# Nanobody replacements against a Chitinophaga cyclophilin-like domain

The target, a cyclophilin-like domain-containing protein from Chitinophaga: MSTVTIIAGIPCKPFDRQKAESGAPVISRNALRLVDFYFFNTHDDQPLYGQLQGDYCPRRYTETGKYFTDGSDSEYDLFIMPTTTTMYCSVYLEDGRFITGNTLYETREQAESDLVDGSWVGEVKFNI

The starting binder, a nanobody of 112 residues: EVQLVESGGGLVQAGGSLRLSCVASGITIRDDPLAWYRQPPGNERDWVATIFNGETYYADSVKGRFTVSRDNAKNTLYLQMNSLEPEDTATYYCWDLDHSIWGQGTLVTVSS

A model of the two together, with the target as the first chain:
């Protein structure tokens, strides 16, 4: 079951280092955007340095984006906002119906390499 | 200069309607998460509605009465407020979550 936290009405998921480093938008519980961050490669219980919009200097966080190390909730805790991503598939017409291939590709070029005669690349958008 | 400017507030009787506008300049708000907040007299600012990723979200107190929308061609966020109640009296602010900027606010007064 995915845990969701509502921030300014937006259903946000727990902070995730990989998603944040891949460019996913990050927001605090008090609805401030994370504008920059850095992870120290140490055995520190607060290895994440994150700067919220309006901060003069970074705040320190656990690897899971929590401001307090004891697990208590803070208004500064970090969350992943929803993103829309586009994937690609082959599409063709058969008897007046649109038919899609079973493979979703991350790039248009990948889908184009898998086309057959009479087909083209379609886009599929996901909220993740 | 980057700014958000709210308008459309005023005095209205309970049961009435108003449409608020928030015009952005110096930035493009096309894909930004945008929100309306309100600050009743003497109280803290409360979240009202948000539009993001083609979805709209509403505080329980305004669901079914308020509608948030955006017109990207005009770089404008709207709040349609119907069936207004005296407790809706507040200064209404728009907020662009990506740029972390507020408008100056527009006052809505709902008389009984």
């Amino acid at each position: 079951m995915s845990t969701v936290t509502i921030i300014a009405g937006i259903p946000c998921k727990p902070f995730d280092r990989q998603k944040a480093e891949s460019g996913a938008p990050v927001i605090s519980r008090n609805a401030l955007r994370l504008v920059d961050f850095y992870f120290f490669n140490t055995h520190d219980d607060q290895p994440l340095y994150g700067q919220l919009q309006g901060d003069y200097c970074p705040r320190r966080y656990t690897e899971t984006g929590k401001y307090f190390t004891d697990g208590s909730d803070s208004e500064y805790d970090l969350f992943i906002m929803p993103t829309t991503t586009t994937m690609y598939c082959s599409v063709y017409l058969e008897d007046g119906r649109f038919i899609t291939g079973n493979t979703l590709y991350e790039t248009r070029e990948q889908a184009e390499s898998d086309l057959v005669d009479g087909s083209w690349v379609g886009e599929v958008k996901f909220n993740i | 200069e980057v700014q958000l400017v709210e308008s459309g507030g005023g005095l209205v009787q309970a049961g009435g309607s108003l449409r608020l506008s928030c015009v952005a300049s110096g930035i493009t708000i096309r894909d930004d998460p945008l929100a309306w907040y309100r600050q009743p007299p003497g109280n803290e600012r409360d979240w009202v509605a948000t539009i993001f990723n083609g979805e709209t979200y509403y505080a329980d107190s305004v669901k079914g009465r308020f509608t948030v929308s955006r017109d990207n061609a005009k770089n404008t966020l709207y709040l349609q407020m119907n069936s207004l109640e005296p407790e809706d009296t507040a200064t209404y602010y728009c907020w662009d979550l990506d740029h972390s900027i507020w408008g100056q606010g527009t006052l809505v007064t709902v008389s009984s």

The site combined strand residues of the target, including Ile10, Pro11, Ile27, Ala31, Arg33, Thr84 and Asn127, with loop residues Ala8, Gly9, Pro25, Gln53, Met81, Pro82 and Thr83. The nanobody met it with Pro33 of CDR1, framework Trp47, Thr50, Phe52 and Tyr57 of CDR2, and Asp98 and Ser100 of CDR3. Numbering runs sequentially along each chain and follows no antibody scheme.

All structures here were computed, and every effect on binding is a prediction drawn from them rather than a measurement. Each mutant was built on, and compared with, the best design up to that point, called the working design. Replaced residues always belong to the binder.

## 1. Asn53 to Asp

Asn53, in CDR2, only grazed the target's Pro82, Thr83, Thr84 and Asn127. With Asp in its place, predicted binding was stronger than for the starting nanobody, and this mutant became the working design.

Asp53 lay against Thr83 and hydrogen-bonded to both the backbone and the side chain of Thr84. A carboxylate is a good acceptor for amide and hydroxyl donors, which probably turned a loose approach into a defined attachment.

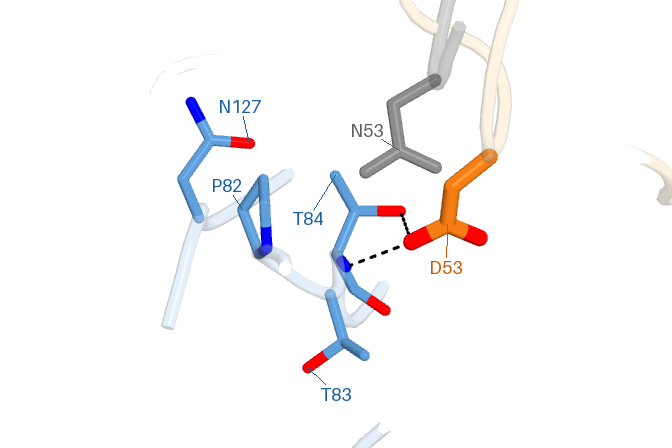
Asn53 to Asp near Pro82, Thr83, Thr84 and Asn127, with the old side chain in gray, the new one in orange and target residues in blue. In every panel, a dashed line is a polar contact in that particular model; the description keeps to bonds found in a majority of the models.

## 2. Phe52 to Ser

Phe52, also in CDR2, rested on the target's Ile10, Met81 and Pro82. Introducing Ser was predicted to lower binding sharply, and Phe stayed.

The mutant could not be placed reliably on the target. Serine is small and polar, and presumably left uncovered the nonpolar patch that the ring had buried.

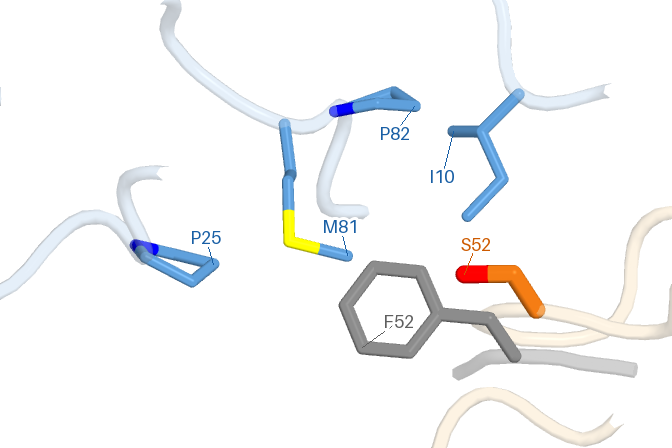
Phe52 to Ser beside the target's Ile10, Pro25, Met81 and Pro82.

## 3. Tyr57 to Asn

Tyr57 of CDR2 lay over the target's Gly9 and Pro11. For the Asn mutant, the computed strength of binding shrank greatly, so the working design was unchanged.

No dependable complex emerged. Glycine and proline offer a shallow surface well suited to a flat ring, and a short amide probably could not cover it.

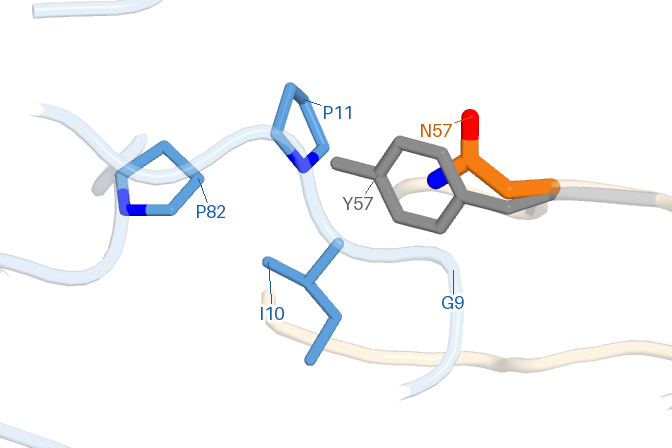
Tyr57 to Asn, laid onto the earlier design's pose, with the target's Gly9, Ile10, Pro11 and Pro82.

## 4. Tyr57 to Phe

This replacement kept the ring that covered Gly9 and Pro11 and removed only its hydroxyl. It seemed, in the model, to diminish affinity and was not retained.

The setback was milder than with Asn, although the binding geometry was again uncertain. The hydroxyl apparently mattered, yet no hydrogen bond from it to the target had been seen.

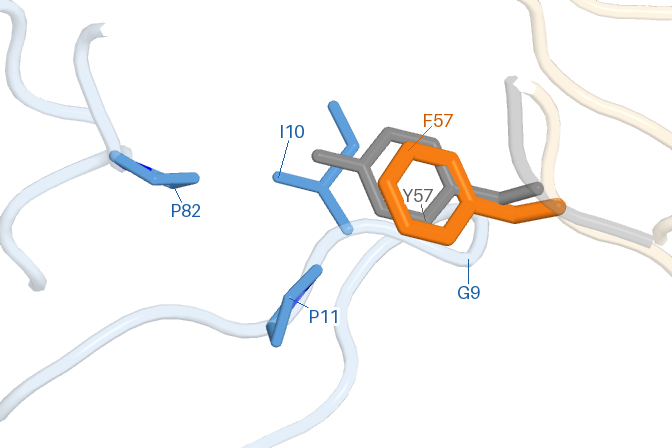
Tyr57 to Phe near the target's Gly9, Ile10, Pro11 and Pro82.

## 5. Phe52 to Trp

Here a larger ring system replaced the phenyl group that sat on Ile10, Met81 and Pro82. Versus the working design, the mutant was predicted to bind better, and Trp52 was carried forward with Asp53.

The indole preserved those contacts, reached the target's Pro25 and hydrogen-bonded to the backbone of Pro82. Tryptophan pairs a broad nonpolar face with an NH donor, a likely fit for a hydrophobic patch with a carbonyl at its edge.

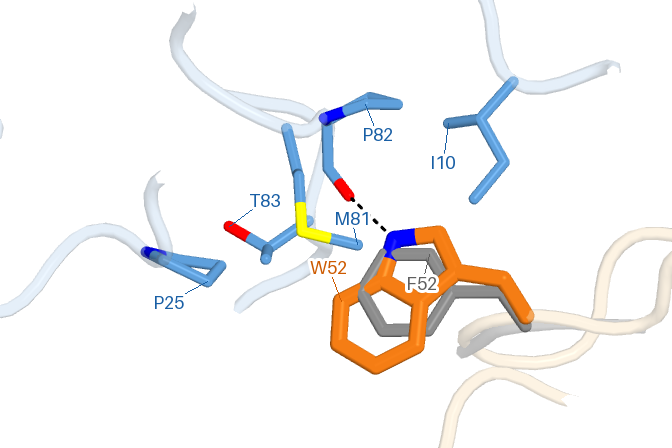
Phe52 to Trp among the target's Ile10, Pro25, Met81, Pro82 and Thr83.

## 6. Asp53 to Ser

Asp53 was in contact with the target's Thr83 and hydrogen-bonded to Thr84. With Ser in place, modelled binding was about the same as for the working design, which kept Asp.

Ser53 gave up the packing against Thr83 but still bonded to the Thr84 backbone, and its own main chain also engaged that residue. This suggested that hydrogen bonding to Thr84 counted for more than the negative charge.

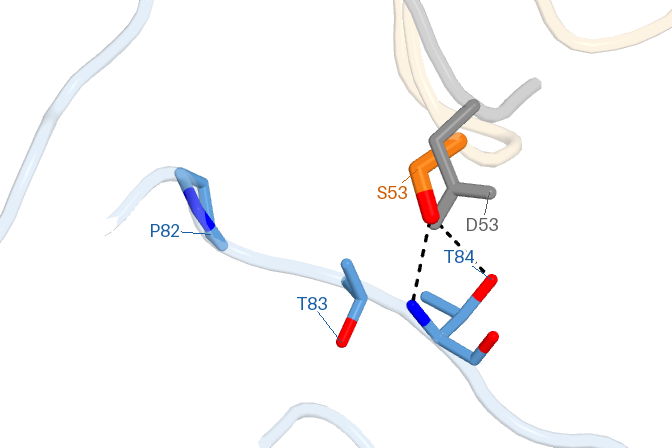
Asp53 to Ser alongside the target's Pro82, Thr83 and Thr84.

## 7. Leu97 to Phe

Leu97, in CDR3, made only glancing contact with the target's Ala8, Ile27 and Arg33. Introducing Phe was predicted to lower binding severely, and the mutant was dropped.

Phe97 did settle against Ala8, Ile10 and Ile27, so the contacts alone did not explain the loss. The rigid ring may have gained them at the expense of the fit around it.

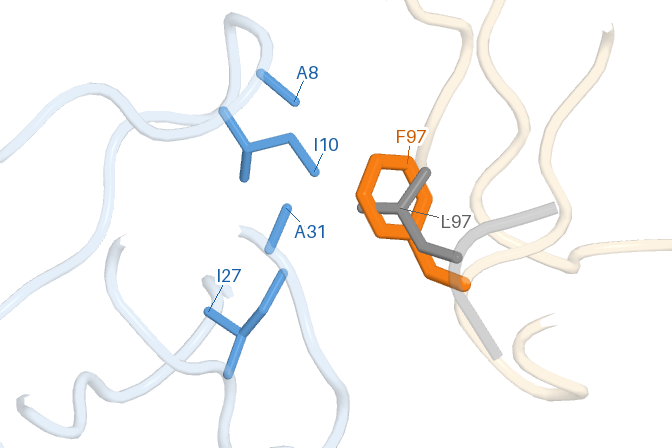
Leu97 to Phe facing the target's Ala8, Ile10, Ile27 and Ala31.

## 8. Tyr57 to Phe with Trp52 present

In the design containing Trp52, Tyr57 covered the target's Ile10 as well as Gly9 and Pro11. Once it was changed to Phe, predicted recognition of the target deteriorated, and Tyr remained.

This time the ring could be seen on the same target residues as before. Tyrosine had now outperformed phenylalanine in both backgrounds, for a reason the contacts did not reveal.

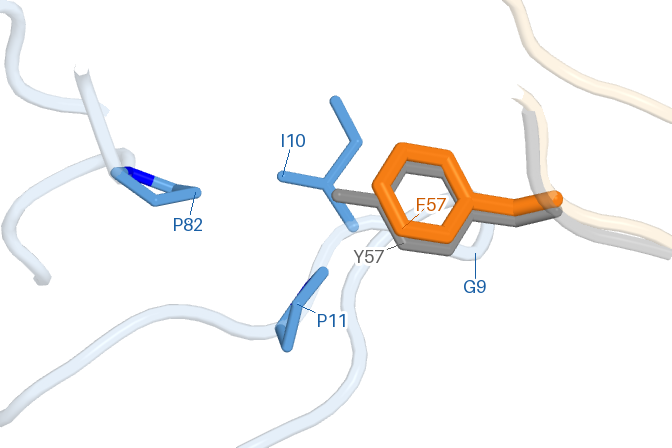
Tyr57 to Phe with the target's Gly9, Ile10, Pro11 and Pro82.

## 9. Pro33 to Tyr

The binder's Pro33, in CDR1, leaned on the target's Met81. For the Tyr mutant, the expected strength of binding fell steeply, and it was set aside.

The model gave no trustworthy arrangement of the pair. Trp52 already occupied part of the Met81 surface, and there was probably too little room for another large ring.

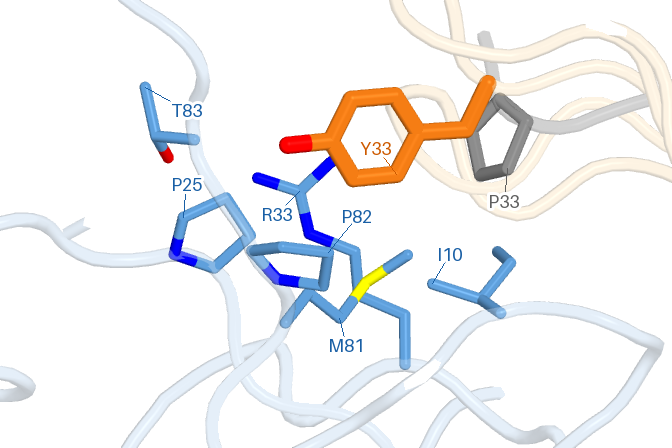
Pro33 to Tyr near the target's Ile10, Pro25, Arg33, Met81, Pro82 and Thr83.

## 10. Thr50 to Gln and Leu97 to Asn

Thr50 of CDR2 hydrogen-bonded to the backbone of the target's Ala8 and touched Ile10, while Leu97 skimmed Ala8, Ile27 and Arg33. Together the replacements seemed to diminish computed affinity greatly, and neither was kept.

The docking became uncertain. Gln may have been too long to reproduce threonine's close hydrogen bond, and Asn put a polar group near nonpolar residues, but their effects could not be separated.

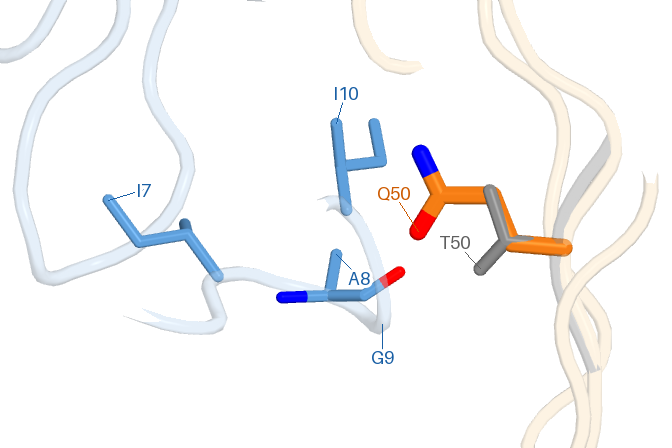
Thr50 to Gln, laid onto the earlier design's pose, beside the target's Ile7, Ala8, Gly9 and Ile10.

## 11. Asp53 to Thr and Asp98 to Ser

Asp53 held the target's Thr83 and Thr84, and Asp98 of CDR3 formed a salt bridge with the target's Arg33. Versus the working design, this mutant was predicted to bind worse, so both aspartates stayed.

Thr53 still touched Thr83 but bonded to Thr84 only through its own main chain. Ser98 offered Arg33 a neutral hydrogen bond in place of the ion pair. Either change could have accounted for the decline.

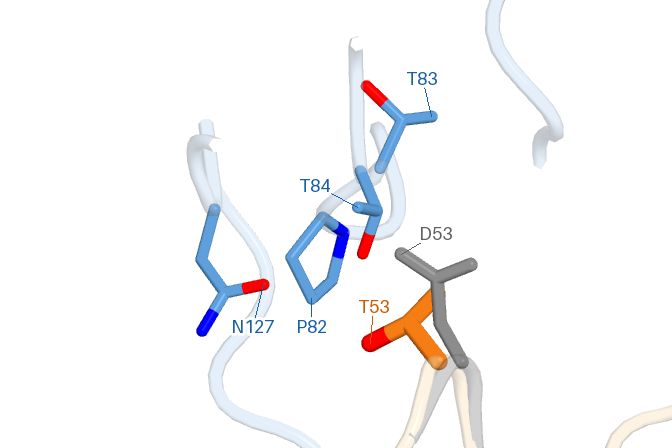
Asp53 to Thr beside the target's Pro82, Thr83, Thr84 and Asn127.

## 12. Thr50 to Tyr

Thr50, with its hydrogen bond to Ala8 and its contact with Ile10, was now replaced alone. With Tyr in place, predicted binding was far weaker than for the working design, which retained Thr.

No convincing complex was obtained. Tyrosine carries its hydroxyl much farther from the main chain, and its ring probably crowded a spot where the partners came close.

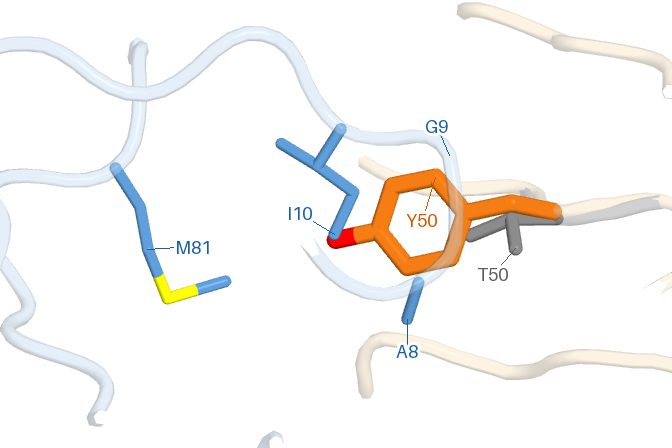
Thr50 to Tyr, laid onto the earlier design's pose, with the target's Ala8, Gly9, Ile10 and Met81.

## 13. Thr50 to Ile, Asp53 to Trp, Tyr57 to Leu and Leu97 to His

These replacements altered the residues bonded to the target's Ala8 and Thr84, the ring over Gly9, Ile10 and Pro11, and the leucine near Ile27. Introducing them was expected to lower binding drastically, and none went forward.

The nanobody had no well-defined position. Losing hydrogen-bonding groups at 50 and 53 along with the ring at 57 was a plausible cause, though no single replacement could be blamed.

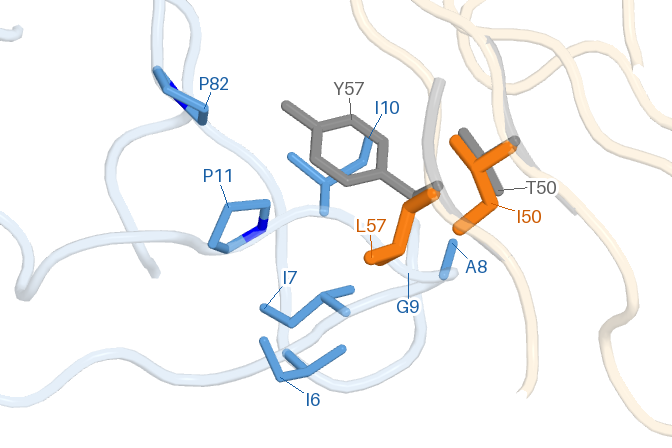
Tyr57 to Leu and Thr50 to Ile, laid onto the earlier design's pose, near target residues Ile6 through Pro11 and Pro82.

## 14. Trp52 to Tyr, Asp53 to Asn, Leu97 to Ile and Ser100 to Ala

Trp52 covered the patch around the target's Met81, Asp53 held Thr84, Leu97 brushed Arg33 and its neighbors, and Ser100 touched the target's Gln53. With all of them replaced, predicted recognition continued essentially unaltered, and the working design stood.

Tyr52 lost Pro25 but kept the remaining packing and the bond to the Pro82 backbone, which Asn53 now also engaged in place of Thr84. Ile97 rested on Arg33, and Ala100 still met Gln53. Another aromatic donor thus seemed tolerable at 52, although gains and losses may have cancelled.

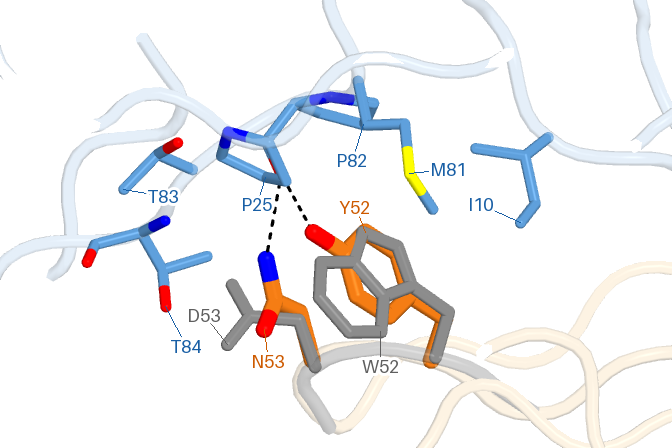
Trp52 to Tyr and Asp53 to Asn with the target's Ile10, Pro25, Met81, Pro82, Thr83 and Thr84.

## 15. Glu55 to Asn and Leu97 to Ile

Glu55 of CDR2 had no persistent contact with the target, and Leu97 had only its light ones with Ala8, Ile27 and Arg33. For this mutant the computed strength of binding grew, and both replacements entered the working design.

Asn55 came within grazing distance of Thr84 and Asn127. The main chains of Ile97 and Asp98 hydrogen-bonded to the target's Gln53, while Trp47 lost its bond to the Ala8 backbone. A small repositioning of CDR3 may have helped, as may removing the charge at 55; neither replacement was tested alone.

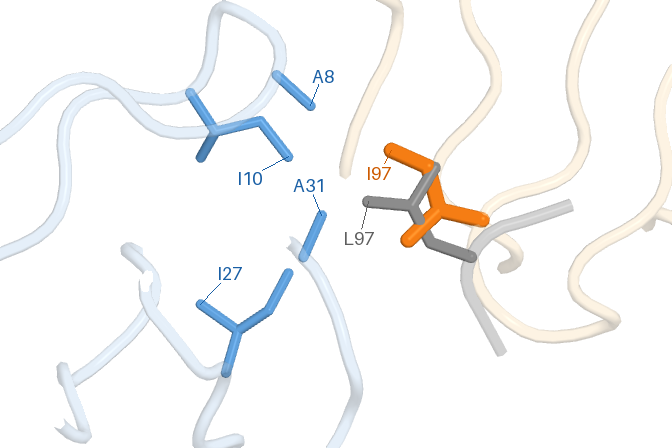
Leu97 to Ile near the target's Ala8, Ile10, Ile27 and Ala31.

## 16. Trp52 to Asn, Asp53 to Gly, Tyr57 to Phe and Asp98 to Glu

The old residues engaged the target's Met81 patch, Thr84, Gly9 and Pro11, and Arg33, respectively. The combination seemed to diminish modelled affinity profoundly and was discarded.

Its placement on the target was unresolved. Removing the ring at 52 and the hydroxyl at 57 had each been unfavorable earlier, so little could be learned about Gly53 or Glu98.

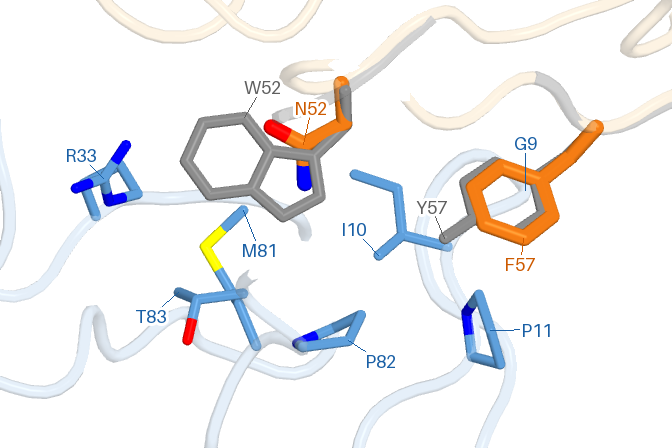
Trp52 to Asn and Tyr57 to Phe, laid onto the earlier design's pose, with target residues including Gly9, Ile10, Pro11, Met81 and Pro82.

## 17. Tyr57 to Ile

A branched aliphatic side chain replaced the ring lying on the target's Gly9 and Pro11. Versus the working design, the mutant was predicted to bind much worse, and Tyr57 was kept.

No reliable binding mode was found. Hydrophobicity alone was apparently insufficient, and the results with Asn, Phe and Ile together suggested a need for both the flat ring and its hydroxyl.

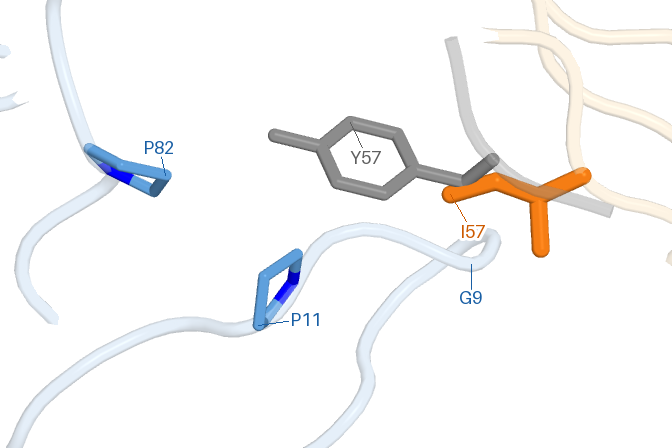
Tyr57 to Ile beside the target's Gly9, Pro11 and Pro82.

## 18. Arg30 to Lys

Arg30, in CDR1, made no lasting contact with the target. With Lys in place, predicted binding was about the same as for the working design, and the replacement was not adopted.

Lys30 also stayed clear of the target. Exchanging one positive side chain for another outside the interface presumably changed little.

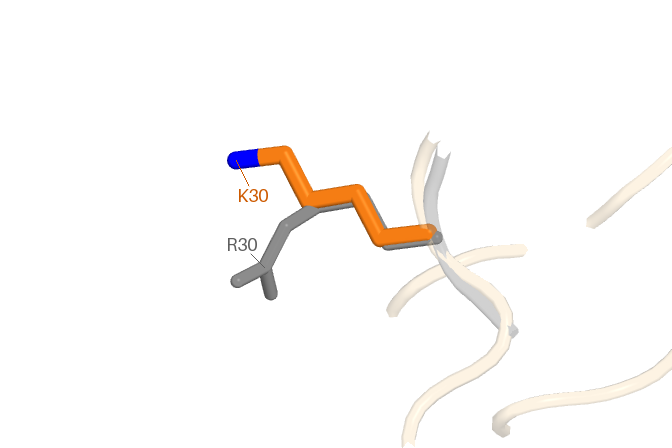
Arg30 to Lys, with no target residue close enough to be drawn.

## 19. Thr28 to Asn, Arg30 to Lys, Pro33 to Ala and Asp53 to Ser

Thr28 and Arg30 of CDR1 had no stable target contacts, Pro33 leaned on Met81, and Asp53 held Thr83 and Thr84. Introducing these replacements was predicted to raise binding, and all were carried forward.

Asn28 and Lys30 remained off the interface, Ala33 only brushed Ile10 and Met81, and Ser53 preserved the aspartate's contacts. Trp47 regained its bond to Ala8, while the Asp98 main chain released the target's Gln53. Lys30 and Ser53 had each been neutral alone, hinting that Ala33 or Asn28 eased the fit, but the gain could not be assigned.

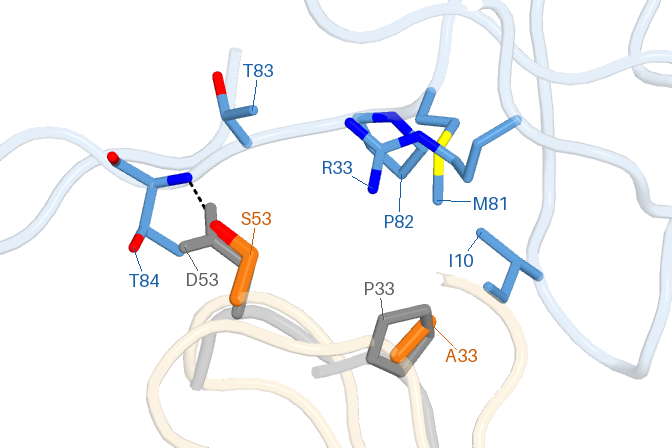
Asp53 to Ser and Pro33 to Ala with the target's Ile10, Arg33, Met81, Pro82, Thr83 and Thr84.

## The best design and what the target wants

Mutant 19 was the best overall, with a confidently modelled interface and far better predicted binding than the start. It carried Asn28, Lys30, Ala33, Trp52, Ser53, Asn55 and Ile97.

Its sequence: EVQLVESGGGLVQAGGSLRLSCVASGINIKDDALAWYRQPPGNERDWVATIWSGNTYYADSVKGRFTVSRDNAKNTLYLQMNSLEPEDTATYYCWDIDHSIWGQGTLVTVSS

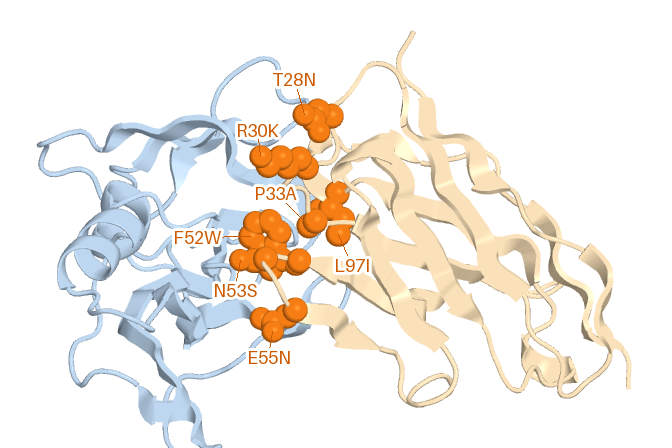
The final complex, with the target in pale blue, the binder in pale orange and side chains that differ from the start as orange spheres.

The predictions favored an interface carried mainly by CDR2. Binder position 52 called for a large aromatic, preferably one able to donate a hydrogen bond: Trp covered the target's Ile10, Pro25, Met81 and Pro82 and bonded to the Pro82 backbone. Position 57 called specifically for Tyr over Gly9, Ile10 and Pro11. Compact polar residues suited the other CDR2 contacts, with Thr50 bonding to the Ala8 backbone, Ser or Asp at 53 to Thr84, and, in the final model, Asn55 to Asn127.

Around this core, Trp47 lay on the target's Ala8 and Gly9, Trp95 lay on Ala31, and Asp98 paired with Arg33. These are sensible to keep, although the tryptophans were never varied and Asp98 never alone. The predictions favored a small residue at binder position 33 and an aliphatic one at 97. They argued against bulky rings at 33, 50 or 97, against a small polar residue at 52, and against every substitute tried for Tyr57.